Point mutations in a minibinder against a Rhizobium MalT-like TPR protein

The target was the MalT-like TPR region domain-containing protein from Rhizobium sp. Root1220, possibly a single domain of it.

Target sequence: MLEDLKSIGQVTEALDVVERTVRNIELKGDVLYMPELLRVNGDLLLTNSAHHEEAEERFLQSIDMSRVQGALGWQIRAANDLAELMVANRRFDDARNLLQPLFNQFAEGAETAELKRARLLLTS

Starting minibinder sequence: MSLVEKLVEVLRKIQETASEIVAEKDSEKLKKLVEKLKEEADEFVDLVEQLSPEEKEYFQRNKKGE

All structures and binding effects were predicted by computation, and none was measured.

I21D in the first helix of the binder likely gave a far poorer binder than its parent, the starting design. I21 had packed against target A14 and L44, and the mutant could not be placed reliably on the target. A charged aspartate was probably costly to bury against these two nonpolar side chains.

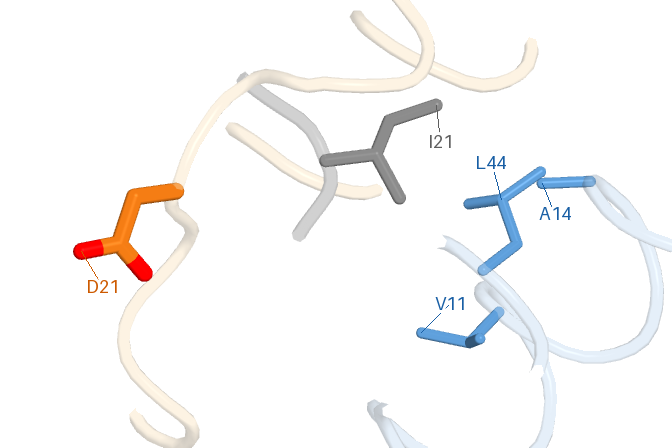
I21D overlaid on the parent's pose near target V11, A14 and L44, with the old side chain in gray, the new one in orange and target residues in blue. Only one of the repeated predictions is pictured each time, with dashes for its possible hydrogen bonds; only those that persist from model to model count as bonds in the text.

The predicted outcome of K38I, in the second helix, was a large loss of target engagement. K38 had lain against target E13 and V17 and formed a salt bridge with E13. The mutant's binding mode was uncertain. Lysine offers both a nonpolar stem and a charged tip, and isoleucine presumably failed because it could supply only the nonpolar part.

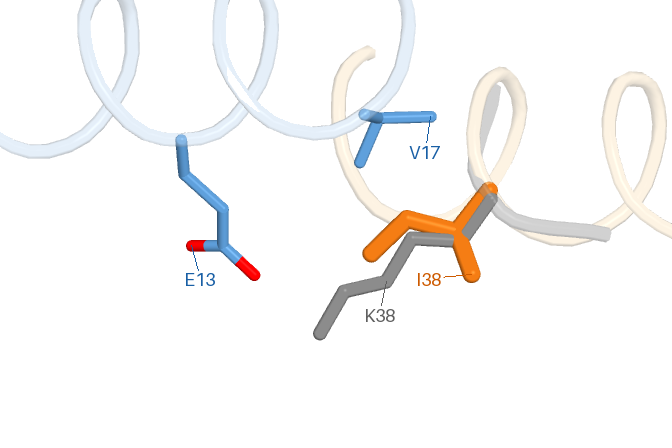
K38I with target E13 and V17.

The interface formed by L30V was likely far worse than that of the parent. L30, early in the second helix, had rested on target S7 and Q10, whereas no dependable complex emerged with valine. Being shorter and branched next to the backbone, valine may have fallen short of the target helix.

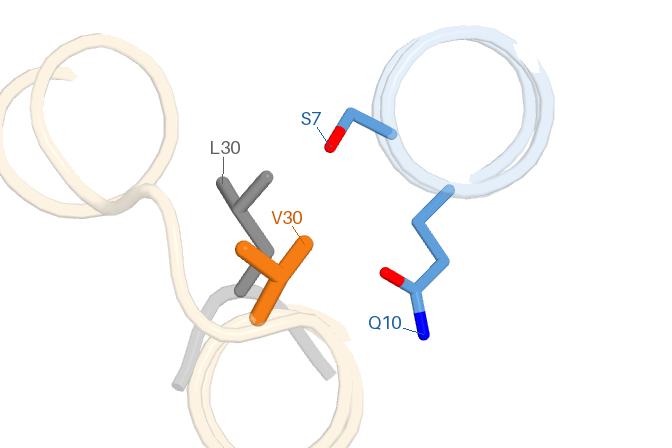
L30V with target S7 and Q10.

When F44I was introduced into the second helix, the modelled complex was much weaker. F44 had contacted target I25 and Y33, and the mutant had no well-defined position on the target. Isoleucine preserved the hydrophobic character, which suggested that the size and flat face of the ring mattered.

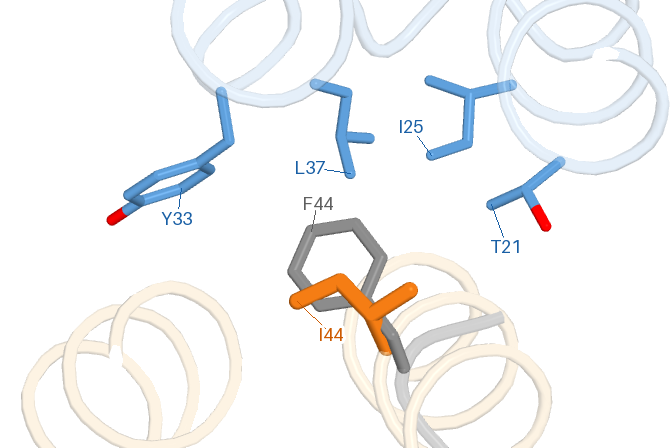
F44I with target T21, I25, Y33 and L37.

With L11I in the first helix, predicted binding was sharply down relative to the parent. L11 had touched target Y33, E36, L37 and W74, but the model of the mutant complex was unreliable. Leucine and isoleucine are isomers, so shape was the probable cause: a branch beside the backbone may have fitted this largely hydrophobic site badly.

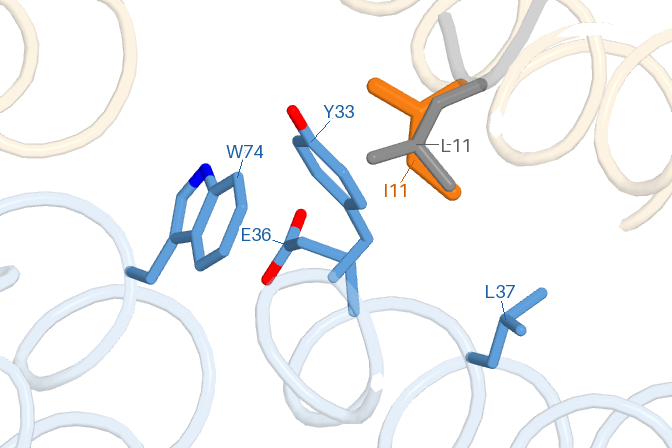
L11I with target Y33, E36, L37 and W74.

For mutation L37A, in the binder's second helix, predicted affinity fell steeply. The leucine had covered target A14 and V17, and no convincing arrangement was found without it. The single methyl group of alanine probably left a gap over these small nonpolar residues.

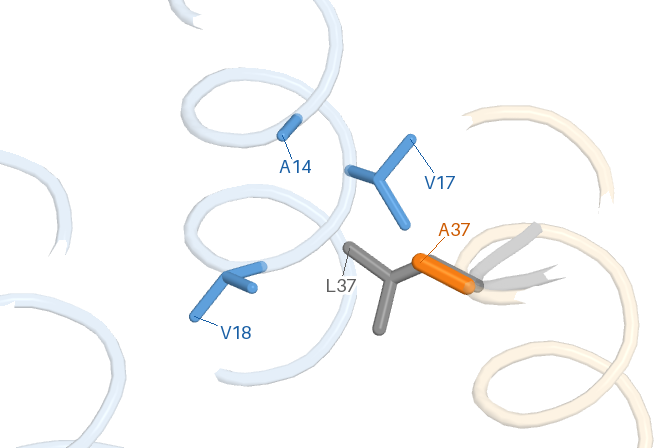
L37A overlaid on the parent's pose near target A14, V17 and V18.

D42W, also in the second helix, likely gave a poorer binder than the parent. D42 had formed a salt bridge with target R20, and the placement of the mutant was uncertain. Losing the charge pair, adding a bulky ring, or both could have been responsible. After this design the parent was still the starting sequence.

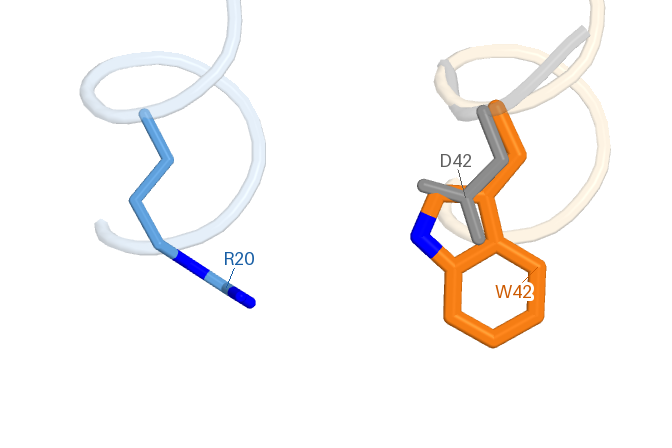
D42W with target R20.

The predicted outcome of K64A, in the binder's C-terminal loop, was a large improvement in engagement. K64 had made no persistent contact with the target, whereas A64 packed against target W74. Replacing a long, charged side chain with a methyl group plausibly let the tail settle on the indole ring. K64A was carried forward, and this design became the parent.

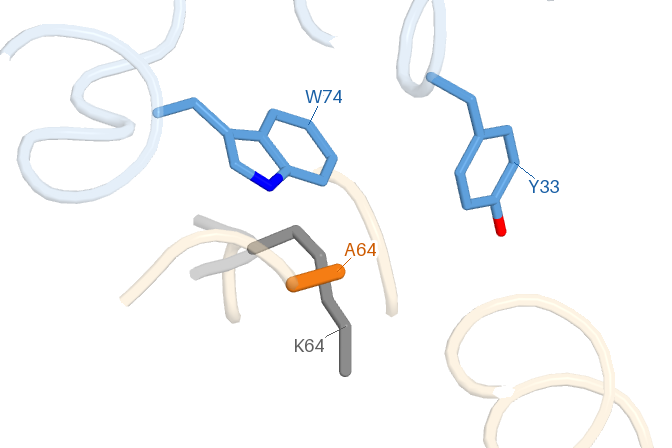
K64A with target Y33 and W74.

The interface of F44M was likely far worse than that of the new parent. M44 retained the contacts of F44 with target I25 and Y33 and added target L37. Elsewhere, binder A41 reached target T21 and binder K63 reached target W74. These gains did not explain the result. Taken with F44I, it suggested that the site favored a rigid aromatic ring over an aliphatic chain, whether branched or flexible.

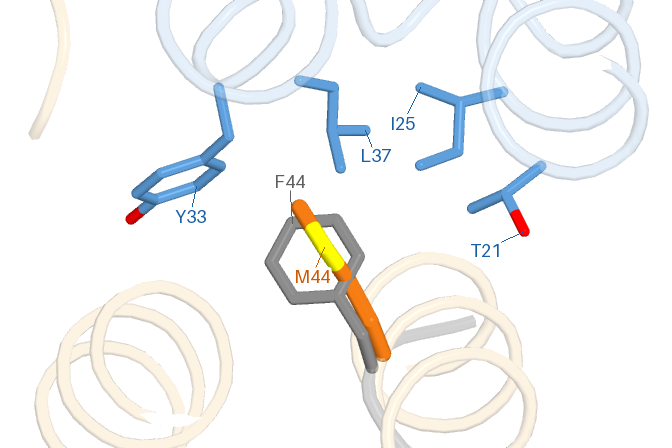
F44M with target T21, I25, Y33 and L37.

When V34E was introduced into the second helix, the complex was predicted to be much weaker. V34 had packed against target Q10 and E13, and the mutant could not be positioned with any certainty. Glutamate replaced a compact nonpolar group with a negative charge next to target E13, so both repulsion and poorer packing may have contributed.

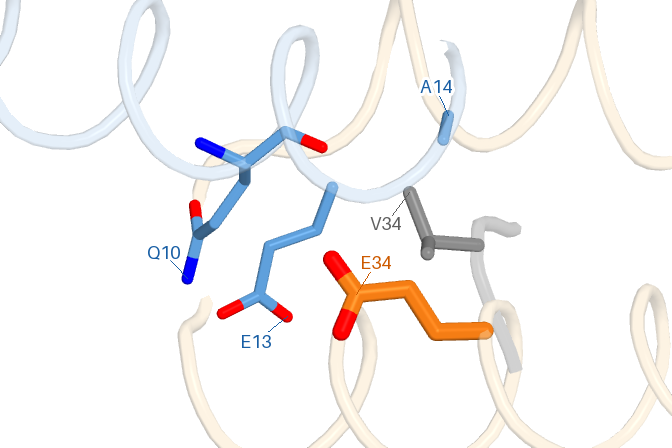
V34E with target Q10, E13 and A14.

With K25L, in the loop between the first two helices, computed binding was far below that of the parent. K25 had made a backbone hydrogen bond to target S7, and the mutant yielded no trustworthy complex. Leucine has the same backbone groups, so the contacts offered no direct explanation. An altered loop conformation was one possibility.

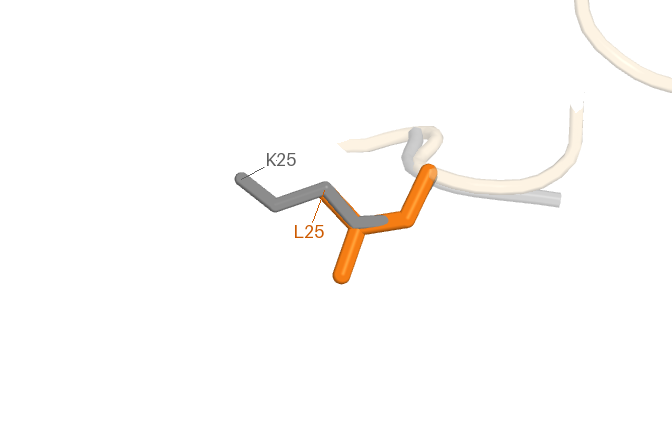
K25L overlaid on the parent's pose, with no target residue near enough to be drawn.

For mutation Q60H, in the third helix, predicted affinity was essentially flat. Q60 had packed against target L32, while H60 only grazed target D30. The original contact apparently contributed little in this parent, and the mutation was not retained.

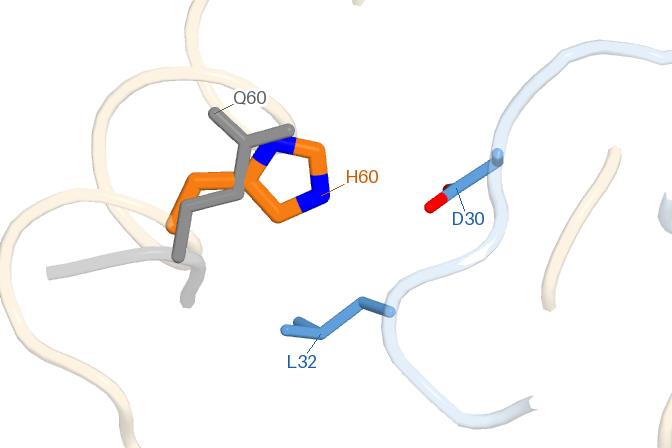
Q60H with target D30 and L32.

L37F in the binder was likely on par with the parent. The phenylalanine kept the leucine's contacts with target A14 and V17 and extended to target V18, V40 and L44. However, binder L11 lost target W74, binder I21 lost target A14, and the backbone hydrogen bond from binder K25 to target S7 disappeared. The larger ring seemed to gain packing at the expense of the fit elsewhere. Together with L37A, this indicated a need for hydrophobic bulk, with no benefit beyond leucine, which was kept.

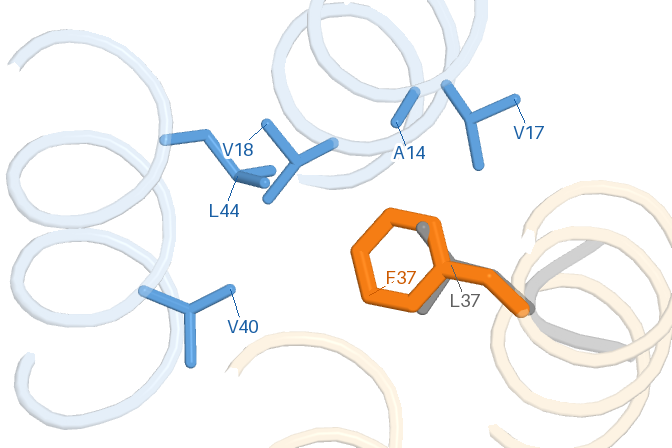
L37F with target A14, V17, V18, V40 and L44.

The predicted outcome of S27N, at the start of the second helix, was a loss of engagement. S27 had hydrogen bonded to target E3 through both its backbone and its side chain and had packed against target K6. N27 kept only the K6 contact. The backbone bond from binder K25 to target S7 was also lost, and binder D26 no longer lay near the like charge of target E3. The larger amide probably pushed this end of the binder away, costing more in hydrogen bonds than it saved in repulsion.

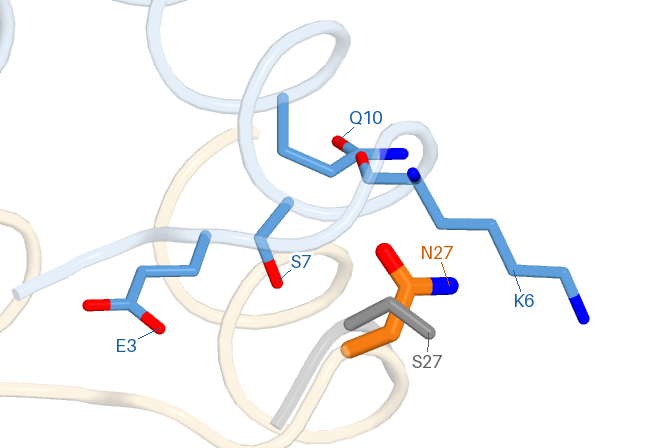
S27N with target E3, K6, S7 and Q10.

The interface of V34T was likely far worse than that of the parent. Where valine had packed against target Q10 and E13, threonine hydrogen bonded to the Q10 backbone and packed against target E13 and A14. Binder K38, one helical turn away, lost both its packing and its salt bridge with target E13. The new hydrogen bond apparently did not make up for this. Threonine is close to valine in shape, so this design and V34E both pointed to a preference for a nonpolar side chain.

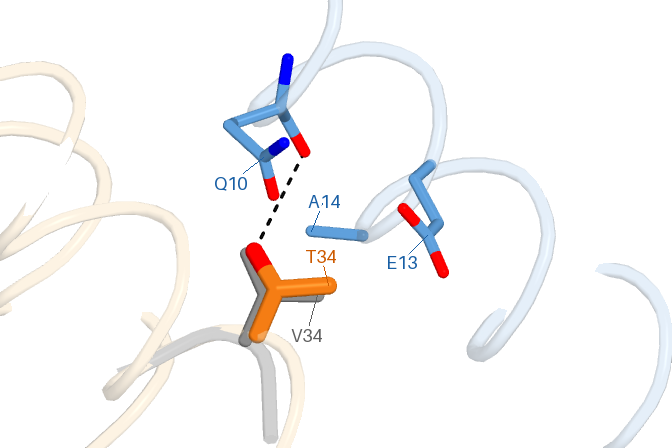
V34T with target Q10, E13 and A14.

When K63S was introduced at the end of the third helix, the modelled complex was weaker. K63 had hydrogen bonded to the backbone of target Q69 and packed against target Q69 and A71. S63 made no lasting contact, presumably because it was too short to span the distance.

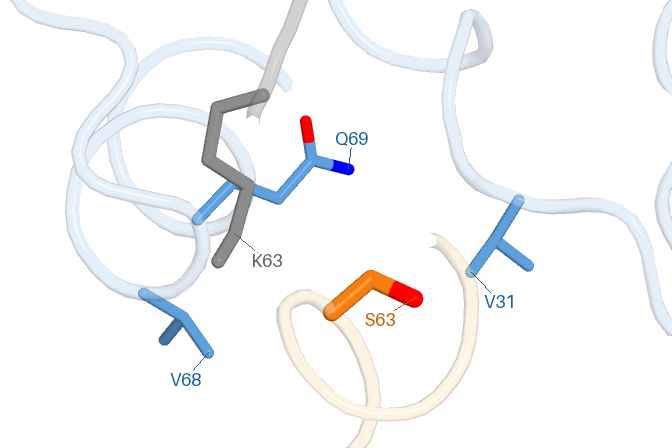
K63S, with the parent overlaid on the new pose, near target V31, V68 and Q69.

With K63G, predicted binding was down relative to the parent. Glycine only brushed target Q69, giving up the lysine's hydrogen bond and its packing against target A71. The similar results for serine and glycine suggested that the reach of lysine was useful in this parent, which still carried K64A alone.

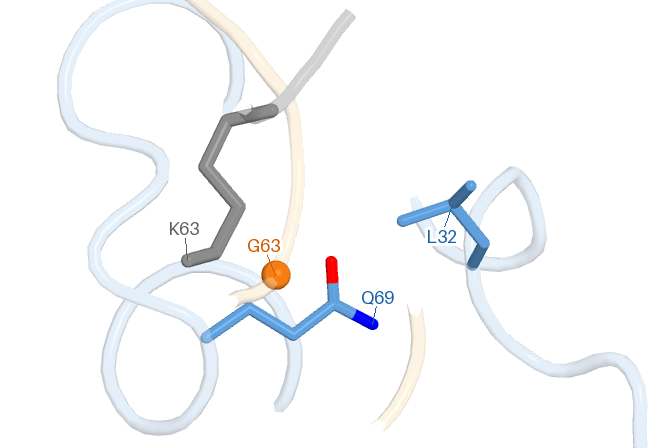
K63G, with the parent overlaid on the new pose, near target L32 and Q69.

For mutation L11F, predicted affinity rose. F11 kept the leucine's contacts with target Y33, E36 and L37 but not with target W74, and binder F44 gained a contact with target T21. The ring may have filled the space beside target Y33 more fully. Unlike isoleucine, both leucine and phenylalanine are unbranched at the first side-chain carbon, consistent with a site that accepted bulk farther from the backbone. L11F joined K64A in the parent.

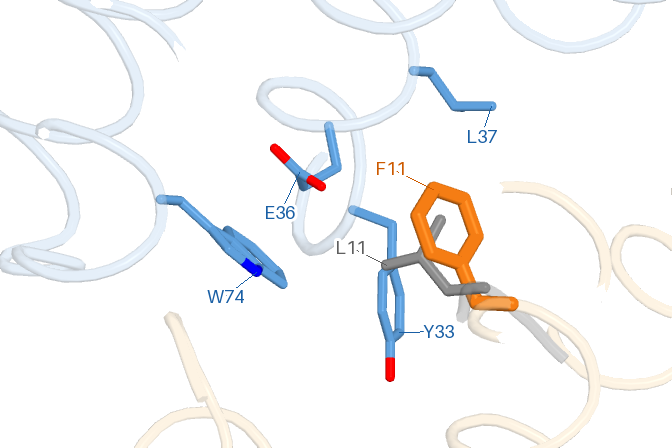
L11F with target Y33, E36, L37 and W74.

Q15R, in the first helix, likely gave a far better binder than that parent. Q15 had hydrogen bonded to target E36, and R15 formed a salt bridge with it, although this brought its charge close to target R39 and R77. Binder V48, L51 and K56 also gained contacts with target L32. The charge pair apparently outweighed the nearby repulsion, perhaps helped by closer seating around target L32. The mutation was retained.

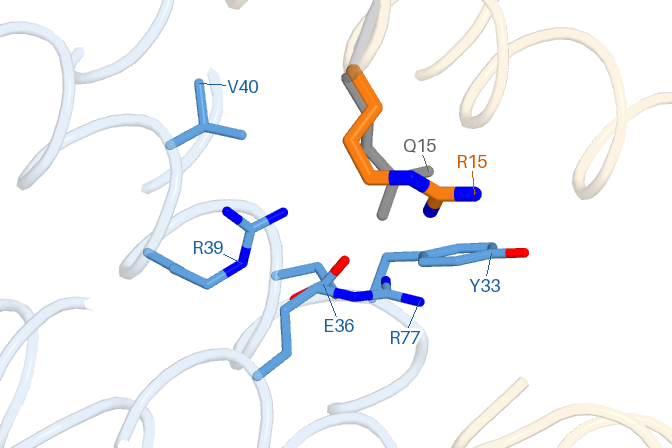
Q15R with target Y33, E36, R39, V40 and R77.

The best design combined L11F, Q15R and K64A and was predicted, with a confidently modelled interface, to bind far better than the starting design.

Final minibinder sequence: MSLVEKLVEVFRKIRETASEIVAEKDSEKLKKLVEKLKEEADEFVDLVEQLSPEEKEYFQRNKAGE

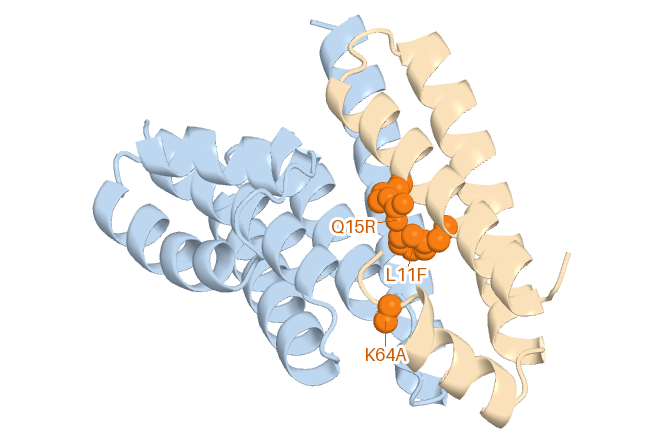
The final complex, with the target in pale blue, the binder in pale orange and the side chains that differ from the start as orange spheres.

The predictions favored a hydrophobic center with closely fitted side chains. Phenylalanine was preferred at binder positions 11 and 44, both against target Y33 and L37. Binder I21 suited target A14 and L44, and leucine or phenylalanine at binder position 37 covered target A14 and V17. Along the target's first helix, the binder was best served by leucine at position 30 and nonpolar valine at position 34, and its tail by a small alanine at position 64 against target W74.

Around this center, the predictions favored positive binder residues facing target glutamates, R15 for E36 and K38 for E13, and a small binder S27 hydrogen bonded to target E3. They also supported keeping binder K25, D42 and K63, although the last two made no steady target contact in the final model. They disfavored polar or charged groups at binder positions 21 and 34, smaller side chains at 30, 37 and 63, isoleucine at 11 and 38, and aliphatic replacements for F44. Additional contacts alone did not ensure tighter predicted binding, particularly when existing hydrogen bonds or salt bridges were lost.